# An antibody against the helical face of a bacterial monooxygenase

A glutamate stood out from a helix of the target, a bacterial antibiotic biosynthesis monooxygenase, with small alanines on one side and bulkier residues on the other. Around it lay the site covered by an antibody Fv. All structures and binding changes here came from computer prediction, and none was measured in an experiment.

Target sequence: MILEHAILPVVPGREAEFEAAFAEALTIISGMPGFVDLTLSRSIETPNAYLLLVHWERVEDHDPGFREAPEYGRWRELLHGHYEPFPVVEHFRQVASIGMSSEPAGADAREPADADGIHPTSAAATR

Starting antibody: VH: EVQLVESGGGLVKPGGSLRLSCAASGFTFSDSTMHWVRQTPEKRLEWVATITPGGSQTYFPDSVKGRFTISRDNAKNSLYLQMNSLRAEDTAVYYCARFAANEDGQSILGMGVWGQGTTVTVSS VL: DIVMTQTPLSLSVTPGQPASISCKSSQRLSNNKYVTFLNWYLQKPGQSPQLLIYYVSNRFSGVPDRFSGSGSGTDFTLKISRVEAEDVGVYYCMQIDLGTRTFGGGTKVEIK

Folding the sequences together gives this model.
């Protein structure tokens, strides 16, 4: 499982329009191969900045997978006009986690594929 | 009290035009995605238009695309539907509606607030 | 063009008895396991529609727990565990996709 991360700098005053467009865009990304889940959070300190976190099964499901899919054209048309400057996208492999039992014990029967393979470094970020 | 009040319905001949209005109160209209939904005499519900809070994006089904225009005036808390080239099958009660939020304030793709409707009759 | 088909067209229920309403889509509504944008609305007599269930199974604010939704792919169900007099009206399912929002034909629920 790979984490896509981006800080989305929305043009000040366009936050409501961006959030509405993003809500519509959920219907696009949620249908993509390898998509797991997504959160969009608004910064408290910088109200026009948003944190986008997307979990993919593999980095290739996002880039080139989603990035080269016909659906990405619709995603771009809907969202990209709201950003200034254009965001930097990065990918992360999870190293550690701890938390409340937010998932049922049987919901994910697979153990992480990388339990032994922590060492691969991420490729350079691409947008 | 959150309220949506539609107006401007009436009798119109086929090929005619009509403009509907929706007055909003009790919420921040300029932050809300707004919709028009119609109910036919057979009681079917049909979505007819959507507009984003700033008005930069609009969506229509093919049945009305090119004939209907949705607009908003955020200074007046008002939503509009311009209907041109009207047909008998456009006869309906027209509702304005707003997307909901859940208890955590997150946007829901679901119409949580509806007006009372205004009746449009297209007949010779 | 997605078609949403509801069955039955009408349902007459003794108070306190369960009711079940089916909504079937002409195409799969989602390819992932996690979210499907299918909602349920209730229109009581003389009233505007109201949101009841969103995203298959989430009760909207103020909706009693006797209402539950389920389903996936093309087949979706709304259940009322014990029908009350206030539940009378027409129930509609609705799918949402970018640029397309489609209602089912409706199911009328009456008390006998």

Antibody residues are marked HC (heavy chain) or LC (light chain) and numbered sequentially along each chain. Unmarked residues belong to the target.

At the start, that glutamate, E24, formed a salt bridge with LC R101. The antibody's CDR-H2 loop met E17 near one end of the helix, while CDR-L1 reached from L26 to V36. Each trial mutated the best design so far, the incumbent, and was compared with it.

## The loops along the helix

Trial 1 changed HC P to S at position 53 and HC Q to N at position 57, both in CDR-H2. The proline had rested against A16, E17 and A20, and the glutamine had hydrogen bonded to the L78 backbone. Computed binding went down, and the incumbent stayed. The variant could not be placed reliably, so a looser loop or a shorter reach could only be guessed at as causes.

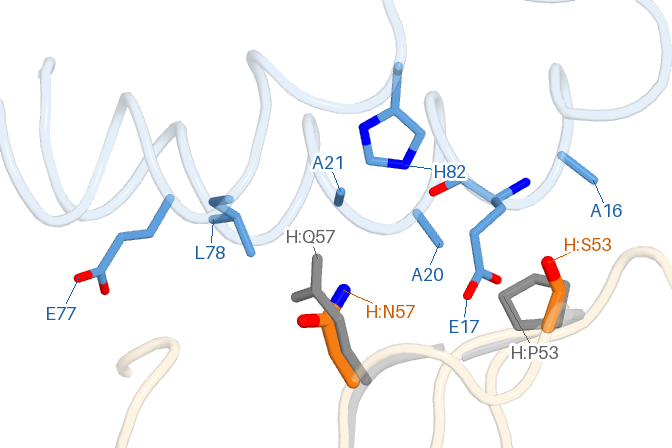
HC P to S at position 53 and Q to N at position 57, overlaid on the earlier pose near A16, E17, A20 and L78, with old side chains gray, new ones orange and target residues blue. In every panel, a dashed line is a polar contact in that particular model; the text counts only contacts that most of the models share.

Trial 2 enlarged two aromatics: HC F to W at position 99 and LC F to Y at position 37. HC F99 had only grazed E24, whereas LC F37 had lain against L26 and T27. The pair came out behind in the prediction and was dropped. No dependable pose emerged to explain why.

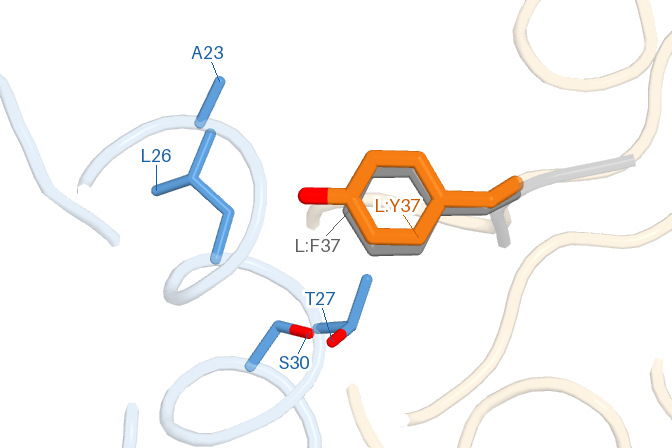
LC F to Y at position 37, overlaid on the earlier pose beside A23, L26, T27 and S30.

Trial 3 changed HC S to L at position 107, a CDR-H3 residue with no consistent target contact. Computed binding went up sharply, and this variant became the incumbent. The leucine packed against E19, and the pose shifted: HC L109 reached E24, LC V35 met S30, and LC Y34 hydrogen bonded to E57. The added nonpolar surface probably helped seat the loop on the helix, with benefits spreading to the light chain.

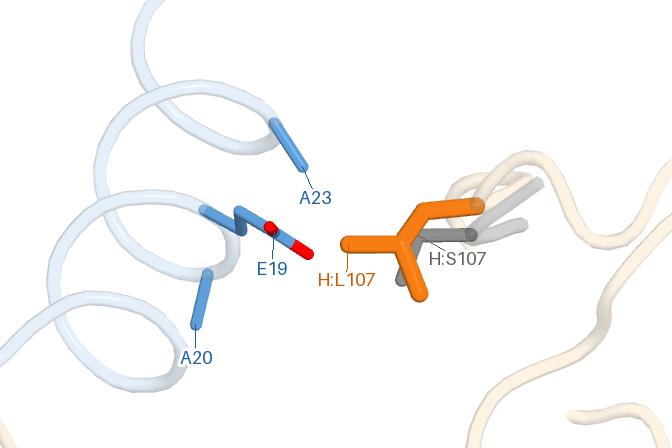
HC S to L at position 107, with E19, A20 and A23.

## CDR-L1 beyond the helix

Trial 4 combined LC Y to G at position 34 with LC V to F at position 35. The tyrosine had touched the target's F35 and V36 and bonded to E57, while the valine had touched S30. The pair was predicted to be beneficial and was carried forward. The glycine made no lasting contact and LC N32 lost its bond to S30, but the new phenylalanine covered S30 and the target's F35. A ring may have fitted better one position along, though neither mutation was tested alone.

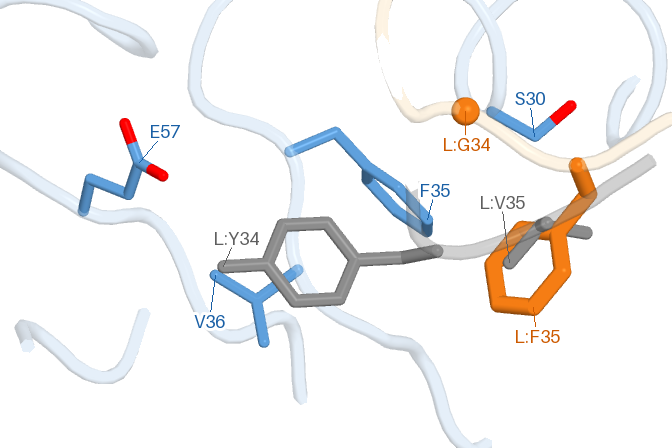
LC Y to G at position 34 and V to F at position 35, with the target's S30, F35, V36 and E57.

## Around E17 and the alanine patch

Trial 5 changed HC P to Y at position 53 and LC G to H at position 99. The proline had sat on A16, E17 and A20, and the glycine had brushed E24. The variant came out far behind in the prediction and was discarded. Its placement was uncertain. Either larger side chain might have crowded the helix, although the loss of proline was also shared with trial 1.

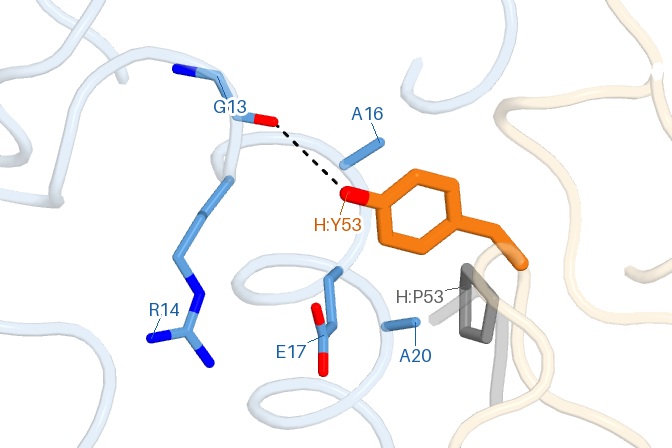
HC P to Y at position 53, near A16, E17 and A20.

Trial 6 changed HC G to D at position 54, where the glycine backbone had hydrogen bonded to E17. The mutation was predicted to be deleterious and was not kept. That bond survived, but the aspartate put its negative charge beside E17, the pose shifted, and HC S56 lost its backbone bond to the same glutamate. Repulsion between the carboxylates was the likely cause.

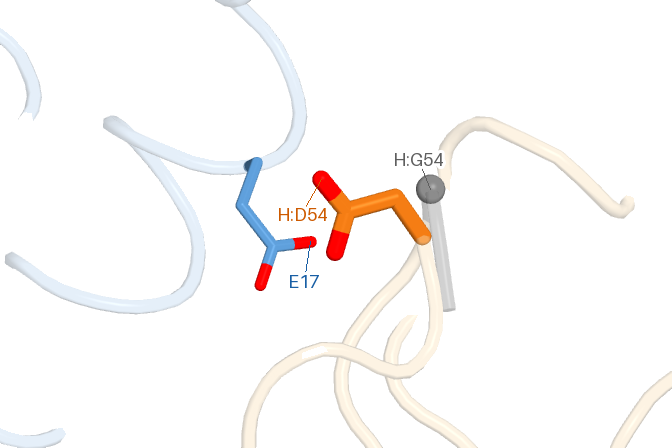
HC G to D at position 54, beside E17.

Trial 7 paired HC T to M at position 33 with HC L to I at position 109. The threonine had scarcely reached A20, and the leucine had packed against A23 and E24. Computed binding went down, leaving the incumbent in place. In a shifted pose, methionine touched A20 and E24, while isoleucine traded E24 for L26. Contacts appeared elsewhere, but CDR-H2 lost some with A16, E17 and A20, which may have outweighed the gains.

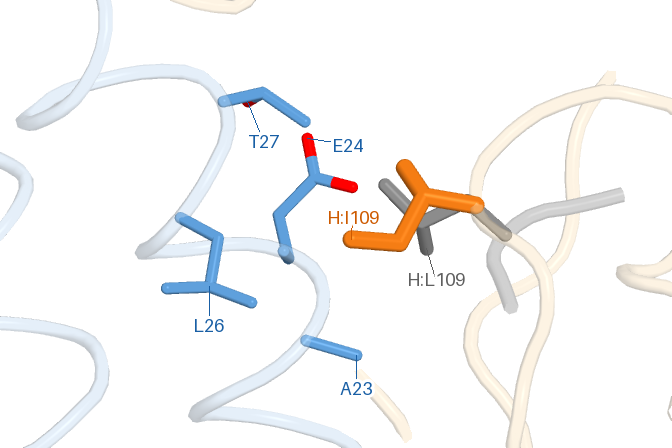
HC L to I at position 109, with A23, E24, L26 and T27.

Trial 8 changed HC T to F at position 52 and HC G to S at position 54. Both old residues had hydrogen bonded to E17, and the threonine had also touched A20. The variant came out ahead in the prediction and became the incumbent. Phenylalanine spread across E17, A20, A21 and E24, while serine kept the backbone bond to E17 and added one from its hydroxyl. Alanines leave room on a helix for a flat ring, and a hydroxyl can donate to a carboxylate, so either mutation could have helped.

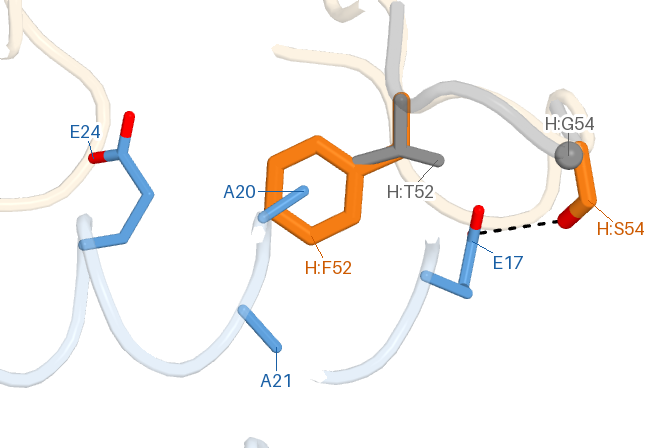
HC T to F at position 52 and G to S at position 54, with E17, A20, A21 and E24.

## CDR-L3, CDR-H2 and the two glutamates

Trial 9 changed LC G to Q at position 99 and LC R to D at position 101. Both had held E24, the glycine by a backbone hydrogen bond and the arginine by its salt bridge. Computed binding went down steeply, and neither was retained. Glutamine lay against R74, and aspartate found no stable partner. Losing both links to E24 while reversing a complementary charge plausibly explained the drop.

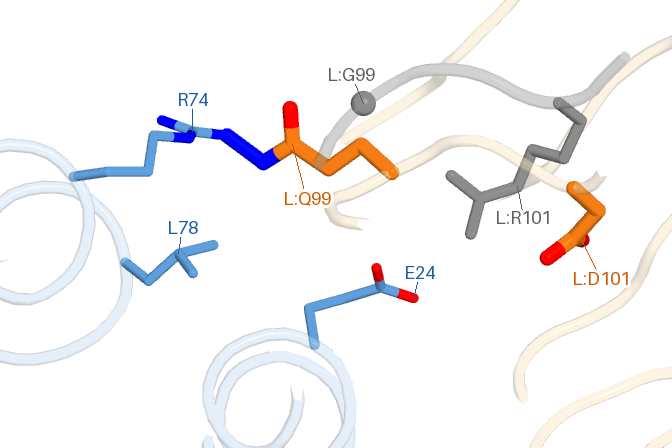
LC G to Q at position 99 and R to D at position 101, with E24, R74 and L78.

Trial 10 combined HC S to D at position 54 with LC L to N at position 98. The serine had bonded to E17. The leucine had packed among E24, I28 and R74, its backbone bonded to T27. This pair came out behind in the prediction and was set aside. Aspartate again brought like charge near E17, and asparagine offered only a hydrogen bond to R74. Repulsion and lost packing probably both contributed.

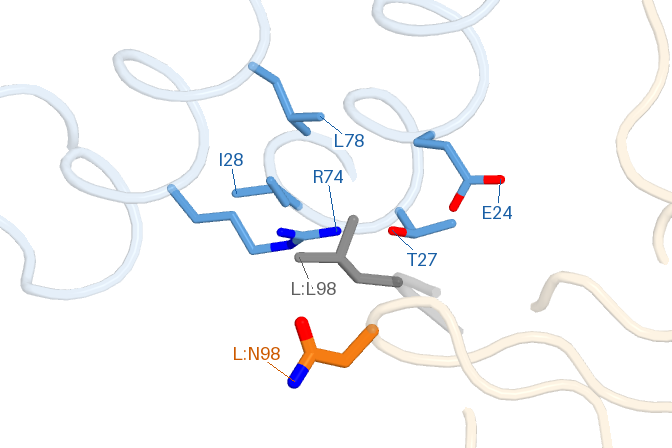
LC L to N at position 98, with E24, T27, I28 and R74.

Trial 11 changed HC F to V at position 52 and LC R to G at position 101. The ring had covered the alanine patch, and the arginine had paired with E24. The combination was predicted to be strongly deleterious, so the incumbent stood. No trustworthy pose resulted, but as in trial 9, a large drop accompanied removal of the arginine. The ring's share could not be separated.

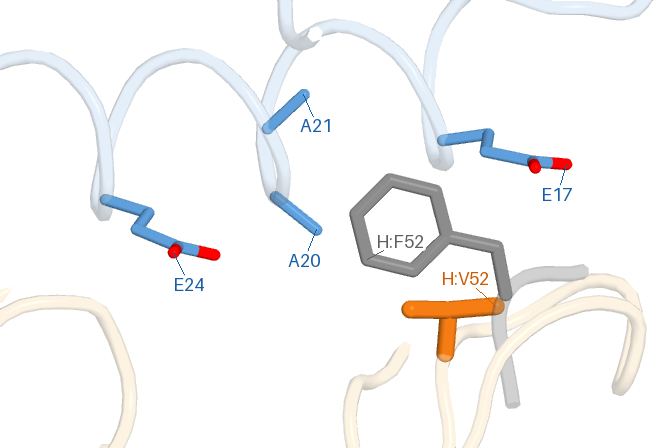
HC F to V at position 52, with E17, A20, A21 and E24.

Trial 12 changed LC D to G at position 97, which had only skimmed E24 and T27. The mutation was predicted to be neutral and was not adopted. The pose moved, yet glycine made the same faint contacts, suggesting that the aspartate had contributed little.

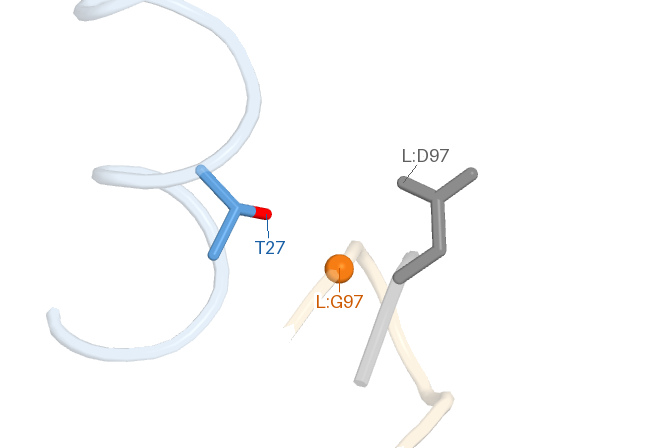
LC D to G at position 97, near T27.

## The flanks of the site

Trial 13 joined HC S to T at position 56 with HC L to I at position 109. Serine had bonded to E17 through both backbone and side chain, and leucine had rested on A23 and E24. Computed binding went down, and the pair was dropped. Threonine kept only the side-chain bond, and isoleucine again exchanged E24 for L26. The echo of trial 7 suggested that isoleucine's branching fitted less well, though it was never tested alone.

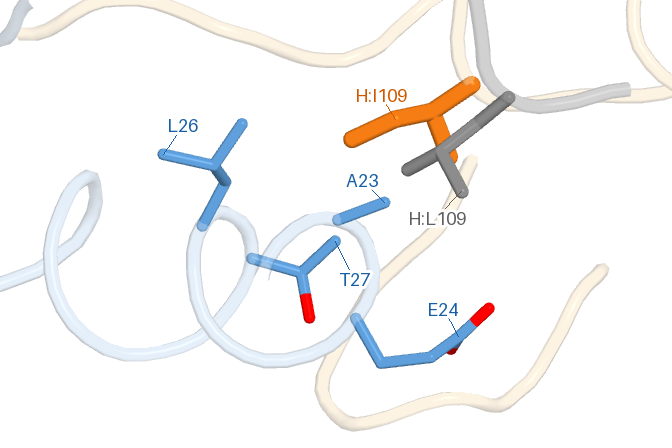
HC L to I at position 109, beside A23, E24, L26 and T27.

Trial 14 changed LC K to R at position 33 and LC F to P at position 35. In the incumbent, the lysine had formed a salt bridge with E57, and the ring had touched the target's F35 and V36. The variant came out about level in the prediction and was not kept. Arginine preserved the bridge and also packed against E57, while proline touched S30. Either the ring was dispensable or the mutations offset each other.

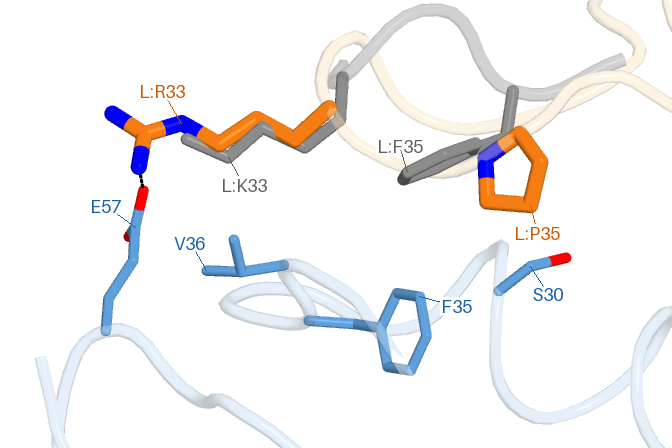
LC K to R at position 33 and F to P at position 35, with the target's S30, F35, V36 and E57.

Trial 15 changed HC S to A at position 56, whose backbone and hydroxyl had bonded to E17. Computed binding was essentially unchanged, and the incumbent remained. Alanine made only glancing contact with E17, so those bonds apparently mattered little. That pointed further toward the isoleucine in trial 13, without excluding a cost from threonine's bulk.

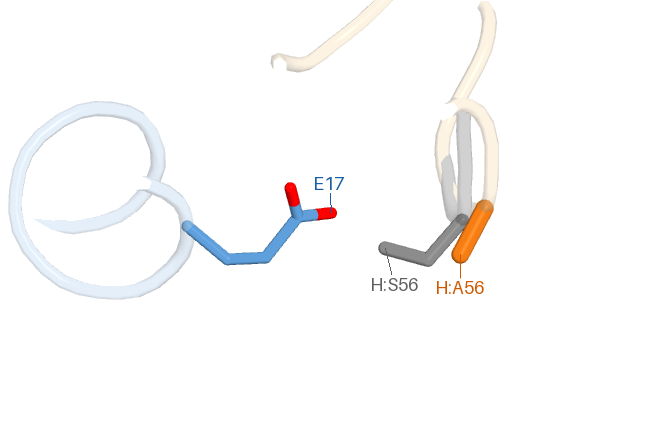
HC S to A at position 56 beside E17, with the earlier antibody overlaid on the new pose.

## What the site wanted from a binder

The best design was the incumbent from trial 8, which came out far ahead of the start in the prediction, with a confidently modelled interface. It carried HC F52, HC S54, HC L107, LC G34 and LC F35.

Final antibody: VH: EVQLVESGGGLVKPGGSLRLSCAASGFTFSDSTMHWVRQTPEKRLEWVATIFPSGSQTYFPDSVKGRFTISRDNAKNSLYLQMNSLRAEDTAVYYCARFAANEDGQLILGMGVWGQGTTVTVSS VL: DIVMTQTPLSLSVTPGQPASISCKSSQRLSNNKGFTFLNWYLQKPGQSPQLLIYYVSNRFSGVPDRFSGSGSGTDFTLKISRVEAEDVGVYYCMQIDLGTRTFGGGTKVEIK

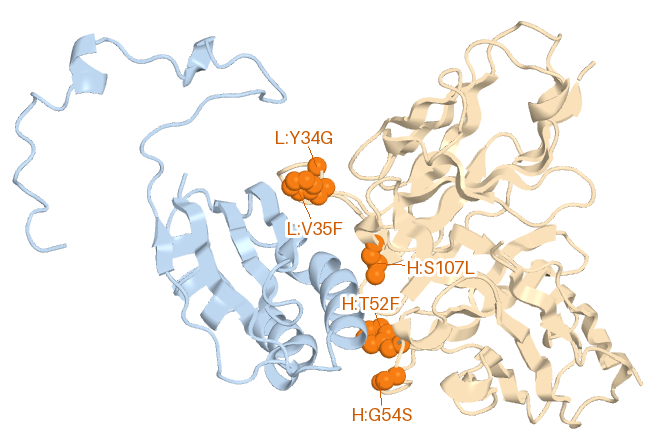
The whole final complex, with the target pale blue, the antibody pale orange and side chains that differ from the start as orange spheres.

The predictions favored nonpolar cover along the helix. The clearest case was leucine at HC 107, which ended up against A23. Paired mutations also supported phenylalanine at HC 52 and proline at HC 53 over the alanines, and leucines at HC 109 and LC 98. LC F37 covered L26, T27 and S30.

For the glutamates, the predictions favored positive charges or neutral hydrogen bond donors: LC R101 and the LC G99 backbone at E24, and a small uncharged residue at HC 54 beside E17. Either lysine or arginine at LC 33 paired with E57, and HC 56 and LC 97 tolerated smaller residues.

The predictions disfavored aspartate beside E17 and, on paired evidence only, removing the arginine at E24, enlarging LC G99 or placing isoleucine at HC 109.